# A nanobody against a cyanobacterial anti-anti-sigma factor

The surface covered by this nanobody ran from the end of a helix, across two strands and their neighbouring loops, to the target's C-terminal tail. It was rich in arginine, lysine and glutamate, with a few hydrophobic side chains among them. It belonged to the anti-anti-sigma regulatory factor of *Cyanobium gracile*, or possibly to one domain of it.

The target sequence: MIHPSGILDEVSGRALLGEVCQALSAGEERVVIACEGITFMDSNGFSALVRCLKKVREAGHRLSLQSPGPQMKMVLEMTGTDKIFEVV

The starting nanobody: QVKLEESGGGLVQAGGSLRLSCAASGSVSRISIIGWFRQAPGKEREFVADINVRRGRTYYADSVKGRFTIYRDNYKNTVYLQMNSLKPEDTAVYYCNAELRGELPNYWGQGTQVTVSS

Backbone model:
Amino acid sequence: MIHPSGILDEVSGRALLGEVCQALSAGEERVVIACEGITFMDSNGFSALVRCLKKVREAGHRLSLQSPGPQMKMVLEMTGTDKIFEVV
Amino acid sequence: QVKLEESGGGLVQAGGSLRLSCAASGSVSRISIIGWFRQAPGKEREFVADINVRRGRTYYADSVKGRFTIYRDNYKNTVYLQMNSLKPEDTAVYYCNAELRGELPNYWGQGTQVTVSS
């Protein structure tokens, strides 16, 4: 389980993608991102999150978001990606 | 393009069982994961279970572990959700969902109503 915290932006988004790739290399078939610590997600952070999803799906695996906050949920709904991100 | 058709929903008494079916058609060779989600009135859609159709690995929400079983029939491109020991809180519209390898859009069925009476 991966625990980003604070603002999900371009820099922390790149770090998040690196952690996702490491989990995939270790053989994880279900990657879970614990979102409770994310206080805000900007457009670059959202783009990084989409890249994480794409990377996991290229491996044929599932990405799950755990406990996204209200602002993050709003971004997913506004972009229509609430239909492609699994929230647990 | 993938099309998903759910069936098997209905009304059942608490403690009973139902089997939901999700039949996939179209470009089915690219499907990596088929799963079930549910949404009760006034609640957010929640994950129920999924299966990696190539590897057969399954995953369940804690609320359904031990009661629900997901499995597939490769010949029919159909995934089943066997729901046992049903409770009133399992009442929801159940949606089938498919992920294709390397694609971002999910594919969703229209949903099938499951109602569990006490």

Every structure and outcome here was predicted by computer, and none was measured. We will follow the steps in order, comparing each with the template, the best design up to that point. Residues are numbered sequentially along each chain, without an antibody scheme, and substitutions always belong to the binder.

## CDR2 and the tip of CDR3

Step 1 was R55D+L104F. In CDR2, R55 formed a salt bridge with target E29 and rested on H61, while L104 in CDR3 lay against target L53 and K54, its backbone bonded to R57. The variant scored below the template and could not be placed reliably. Aspartate may have repelled E29, but the two substitutions were not separated.

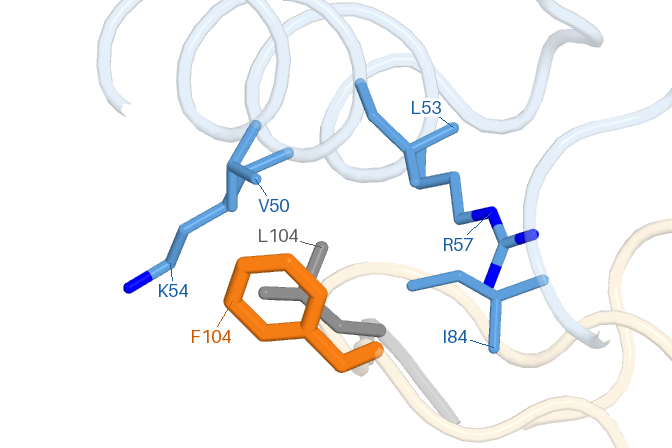
L104F, overlaid on the template's pose, with the old side chain gray, the new one orange, and target residues including L53, K54 and R57 blue. These views use one predicted model apiece and draw its polar contacts as dashes; a bond that most other predictions lack is treated as absent in the text.

Step 2, P105D, replaced a CDR3 proline that only grazed target R57 and I84. Predicted affinity was lower. No dependable pose emerged, and perhaps the proline's rigidity had helped shape this loop.

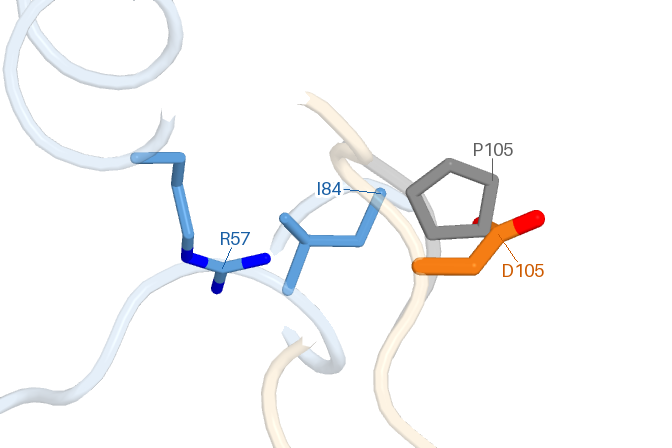
P105D beside target R57 and I84.

Step 3, Y59R, changed a CDR2 tyrosine lying against target R30. This design was predicted to bind more weakly. Its placement was uncertain, though repulsion between the two arginines would be a reasonable explanation.

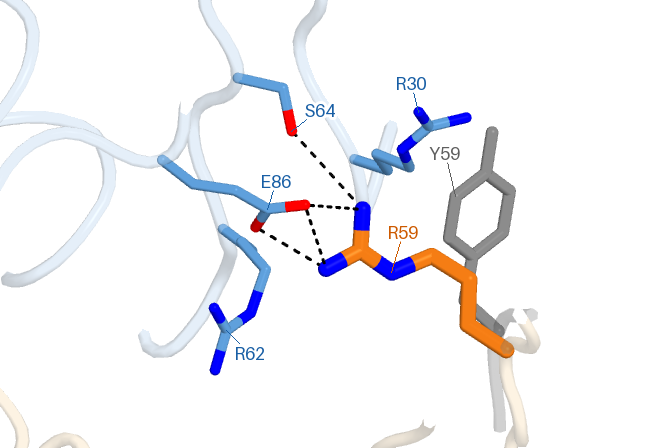
Y59R with target R30, R62 and E86.

## Around target E29, R57 and R62

Step 4 combined I33R+E99H+P105D. In CDR1, I33 leaned on target H61 and R62. In CDR3, E99 formed salt bridges with target R57 and R62, and P105 brushed R57 and I84. The modelled interface improved greatly, and this became the template.

R33 kept the isoleucine's contacts, adding a salt bridge to target E29 and a hydrogen bond to the G60 backbone. H99 lay against both target arginines and hydrogen-bonded to R57 and E86, while the D105 backbone bonded to target R57. The whole binder also shifted, bringing framework F37 onto target R62 and F47 onto R30, and giving up some other contacts. Arginine's reach and charge plausibly helped, but we cannot credit any one substitution. Notice that P105D, unfavorable alone, was carried along.

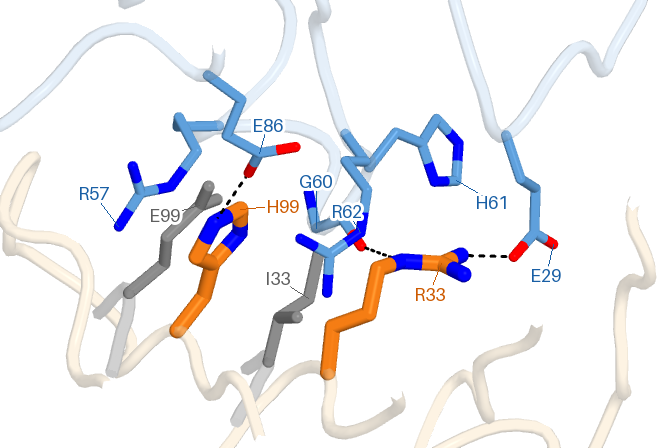
I33R and E99H among target E29, R57, G60, H61, R62 and E86.

Step 5, Y59F, took the hydroxyl off a ring that now rested on target E29. Predicted affinity was essentially unchanged, so the template kept tyrosine. Phenylalanine made the same contact, suggesting that the hydroxyl contributed little.

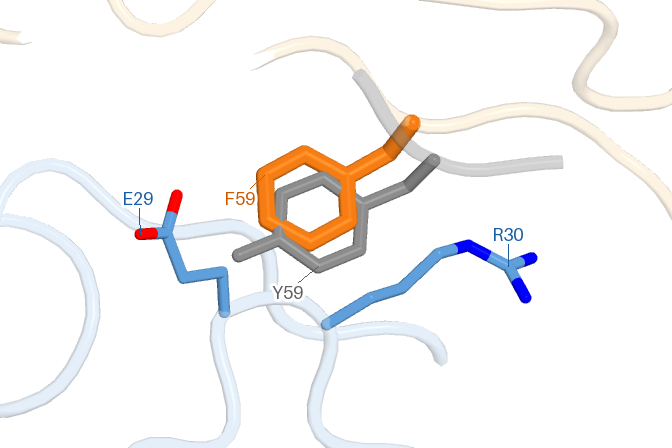
Y59F near target E29 and R30.

Step 6, H99W, enlarged the residue nestled against target R57 and R62 and bonded to E86. It scored far below the template. There was no trustworthy pose, but the indole was probably too bulky for this polar site.

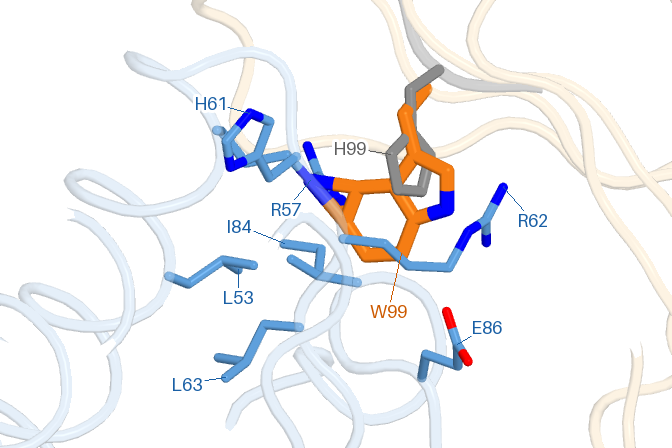
H99W with target R57, R62 and E86.

Step 7 was R33F+D105G+N106L. R33 held target E29 and G60, the D105 backbone bonded to target R57, and N106 bonded to the backbone of target K83 and I84. The modelled interface deteriorated. All those polar links disappeared, although F33 still lay on target H61 and R62, and L106 met R57. Nonpolar contact apparently could not make up the difference.

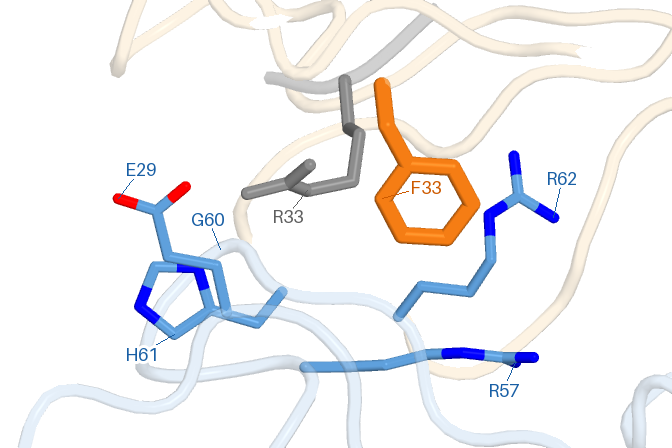
R33F with target E29, G60, H61 and R62.

In step 8, N97D+D105N, the old residues hydrogen-bonded to target R62 and, through the backbone, to target R57, respectively. The variant scored about level with the template and was not kept. D97 gained a salt bridge to R62 but sat near the negative charge of target E86, and N105 lost the backbone bond. Gains and losses may have cancelled.

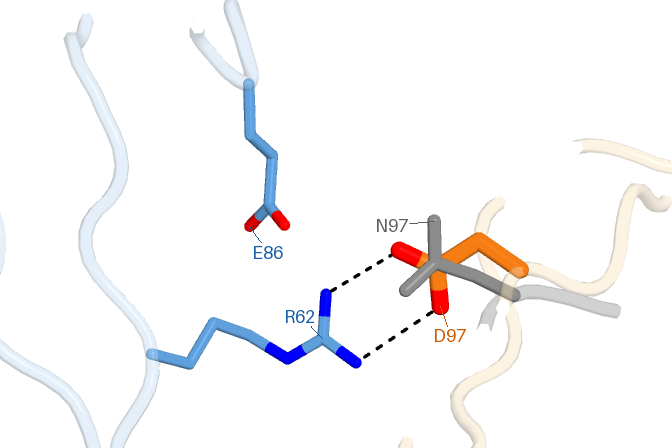
N97D beside target R62 and E86.

Step 9, R33L+L100Y, changed the arginine paired with target E29 and a CDR3 leucine that skimmed target R57. Predicted affinity fell. L33 touched target G60, H61 and R62 without the salt bridge or hydrogen bond, and Y100 found no steady partner. Losing those polar links was the likely cost.

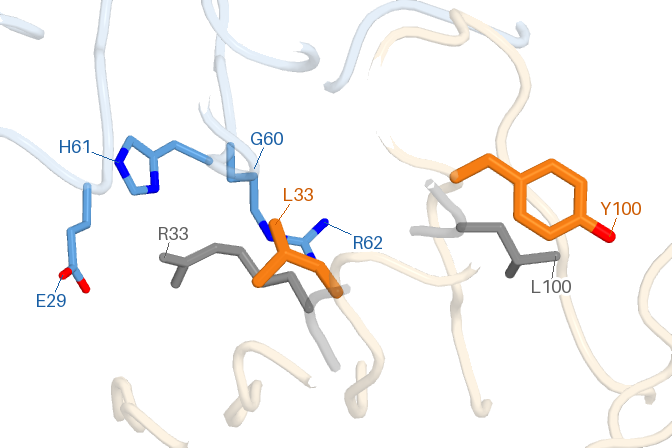
R33L and L100Y with target E29, G60, H61 and R62.

Step 10 was N97Y+H99E. N97 bonded to target R62, and H99 engaged target R57, R62 and E86. The pair was predicted to bind much more weakly, with no reliable placement. Tyrosine might have crowded the site, or glutamate, though present in the starting design, might have repelled E86 in the shifted pose.

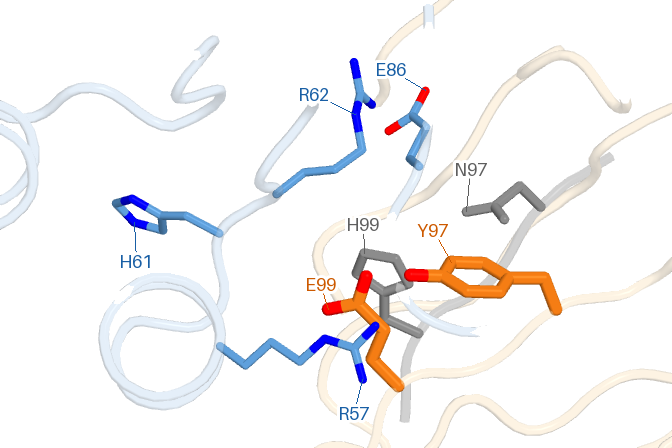
N97Y and H99E near target R57, R62 and E86.

Step 11 made R33F alone, replacing the side chain that linked target E29 and G60. It scored far below the template, and its pose was unresolved. This supported a need for arginine's polar tip, though the contacts did not explain why phenylalanine cost less alongside the other substitutions of step 7.

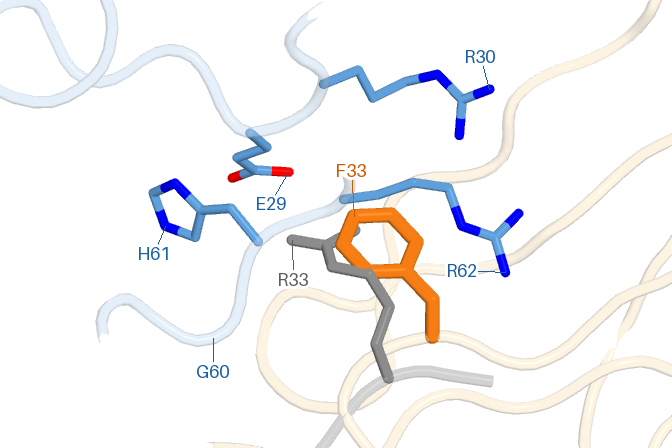
R33F among target E29, R30, G60, H61 and R62.

## The CDR2 side and the centre

Step 12, Y59S, exchanged the ring resting on target E29 for a small polar side chain. Predicted affinity was much higher, and the variant became the template. Serine itself hardly reached E29, but the binder's own R57 now settled against that glutamate, and binder R55 hydrogen-bonded to target H61. Removing the ring probably gave these neighbours room, so a residue can matter through the space it leaves.

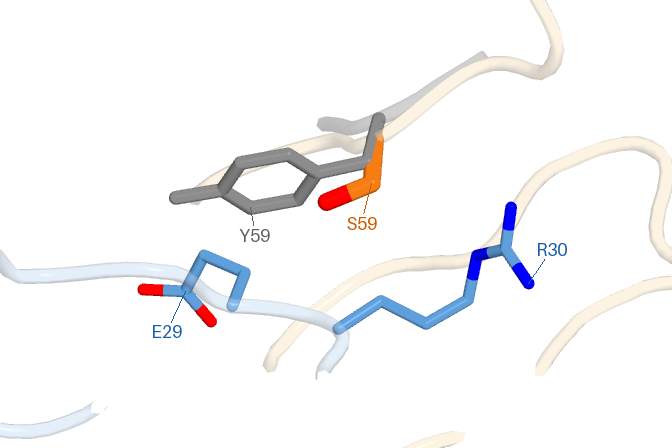
Y59S near target E29 and R30.

Step 13 was R33Y+H99L. R33 still paired with target E29, while H99 now hydrogen-bonded to both target R57 and R62. The modelled interface deteriorated sharply. Y33 offered hydrogen bonds to target E29 and H61 but no salt bridge, and L99 touched the arginines without bonding to them. Filling the space was apparently not enough, though either substitution could have dominated.

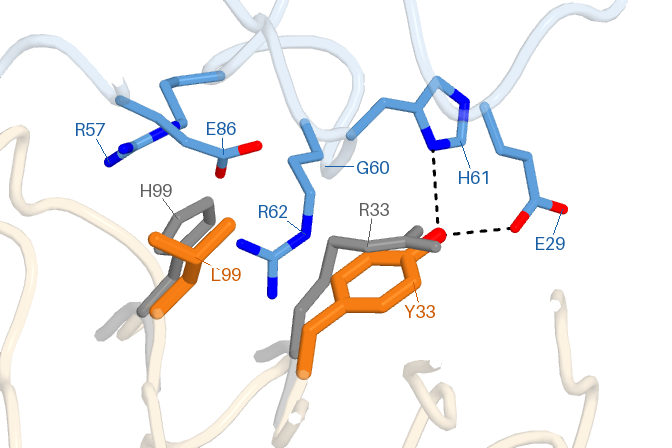
R33Y and H99L with target E29, R57, H61 and R62.

Step 14, S59R, replaced the serine at the fringe of target E29. Binding was predicted to be far weaker, and no clear pose was found. As in step 3, a long cation may have been unwelcome near target R30, and it could also have crowded the binder's own arginines.

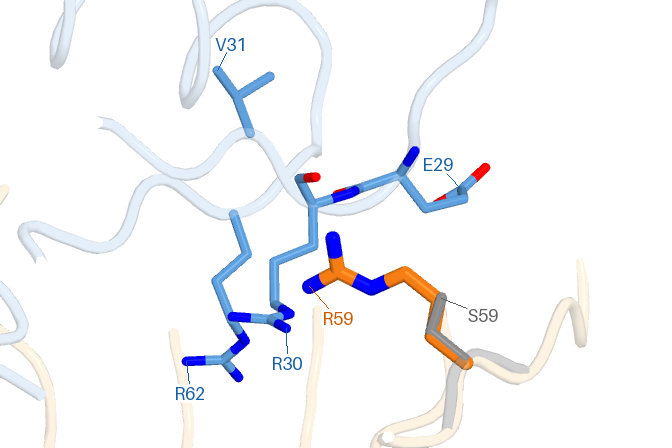
S59R, overlaid on the template's pose, with target E29, R30 and R62.

## The target's tail, strand and helix

Step 15, N106Y, altered the CDR3 asparagine bonded to the backbone of target I84. It scored far below the template and could not be positioned with confidence. A compact amide presumably suited that backbone better than a large ring.

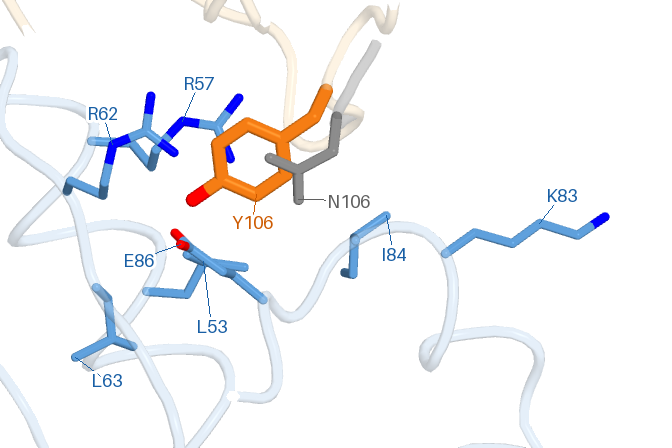
N106Y with target R57, K83 and I84.

Step 16, D50S, changed the CDR2 aspartate that formed a salt bridge with target R62. Predicted affinity dropped steeply. The pose was uncertain, and either the lost charge or the shorter reach could have been responsible.

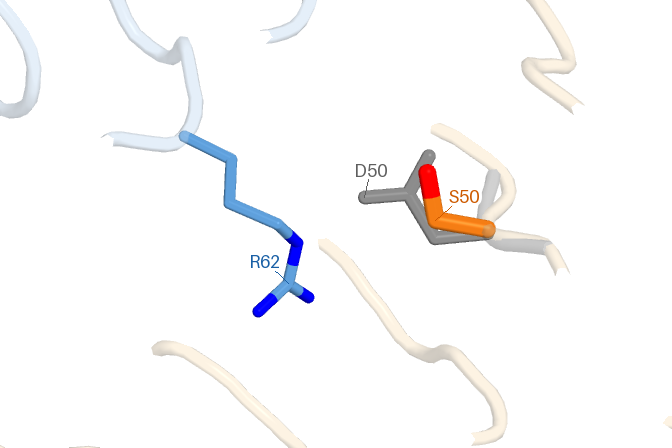
D50S, overlaid on the template's pose, beside target R62.

Step 17, D50N, gave that same partner of target R62 a neutral amide of similar size. This too was predicted to bind much more weakly, again without a settled pose. Since asparagine nearly preserved the shape, the two steps together pointed to the negative charge.

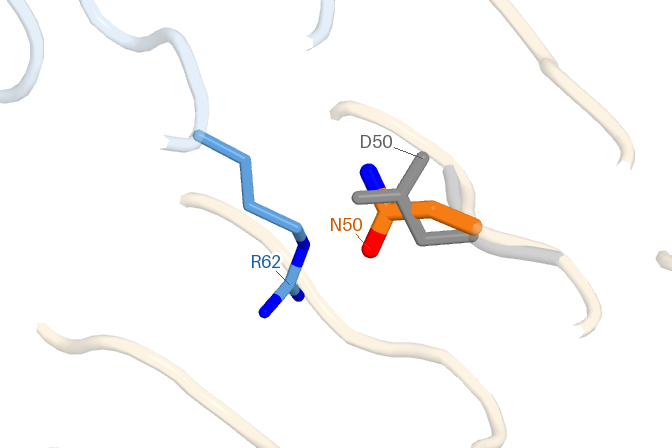
D50N, overlaid on the template's pose, next to target R62.

Step 18 was I34V+L104Y. I34 in CDR1 had no steady target contact, whereas L104 lay across target L53, K54, R57 and I84. The variant scored above the template and replaced it. Y104 gave up L53, kept the other contacts and added a hydrogen bond to target E58, while V34 only brushed target R62. Binder N106 also gained a backbone bond to target K83. Tyrosine's ring and hydroxyl seemed suited to this partly charged helix, although its effect was not isolated.

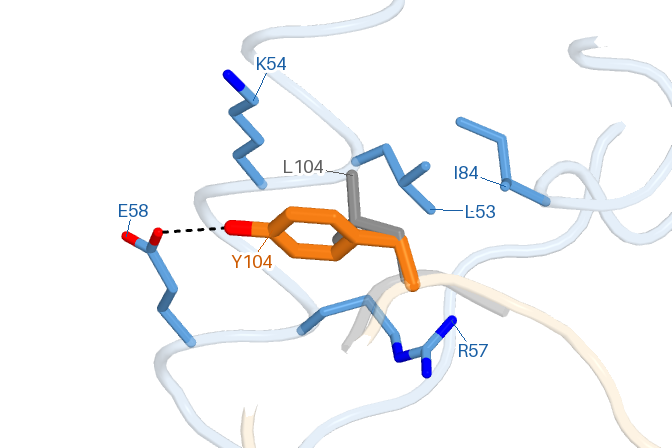
L104Y with target L53, K54, R57, E58 and I84.

## The whole interface

The best design came from step 18. It carried I33R+I34V+Y59S+E99H+L104Y+P105D and was predicted to bind far more tightly than the starting nanobody, with a confidently modelled interface.

Its sequence: QVKLEESGGGLVQAGGSLRLSCAASGSVSRISRVGWFRQAPGKEREFVADINVRRGRTSYADSVKGRFTIYRDNYKNTVYLQMNSLKPEDTAVYYCNAHLRGEYDNYWGQGTQVTVSS

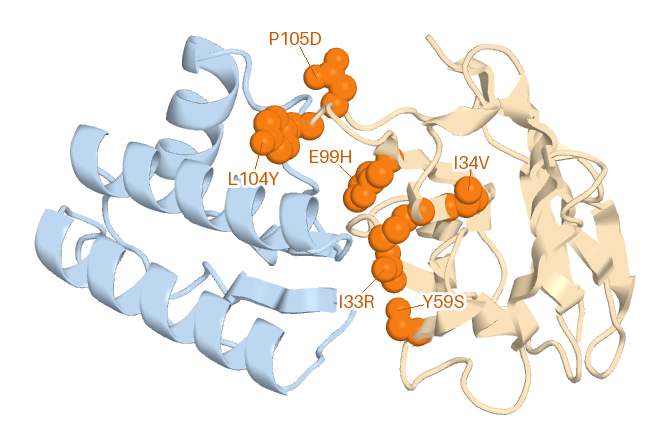
The final complex, with the target pale blue, the binder pale orange, and side chains that differ from the start as orange spheres.

So what did this target want from a binder? The predictions favored charges matched locally: arginine at binder position 33, reaching target E29 and the G60 backbone, and aspartate at 50, facing target R62. They favored histidine at 99, which both lay against and hydrogen-bonded to target R57 and R62, and a small serine at 59, which seemed to leave room for the CDR2 arginines around target E29. Asparagine at 106 held the backbone of target K83 and I84, and tyrosine at 104, tested only with I34V, suited the helix.

The predictions argued against neutralizing position 50, putting arginine at 59, placing bulky rings at 99 or 106, and trading the polar bonds at 33 for hydrophobic contact alone.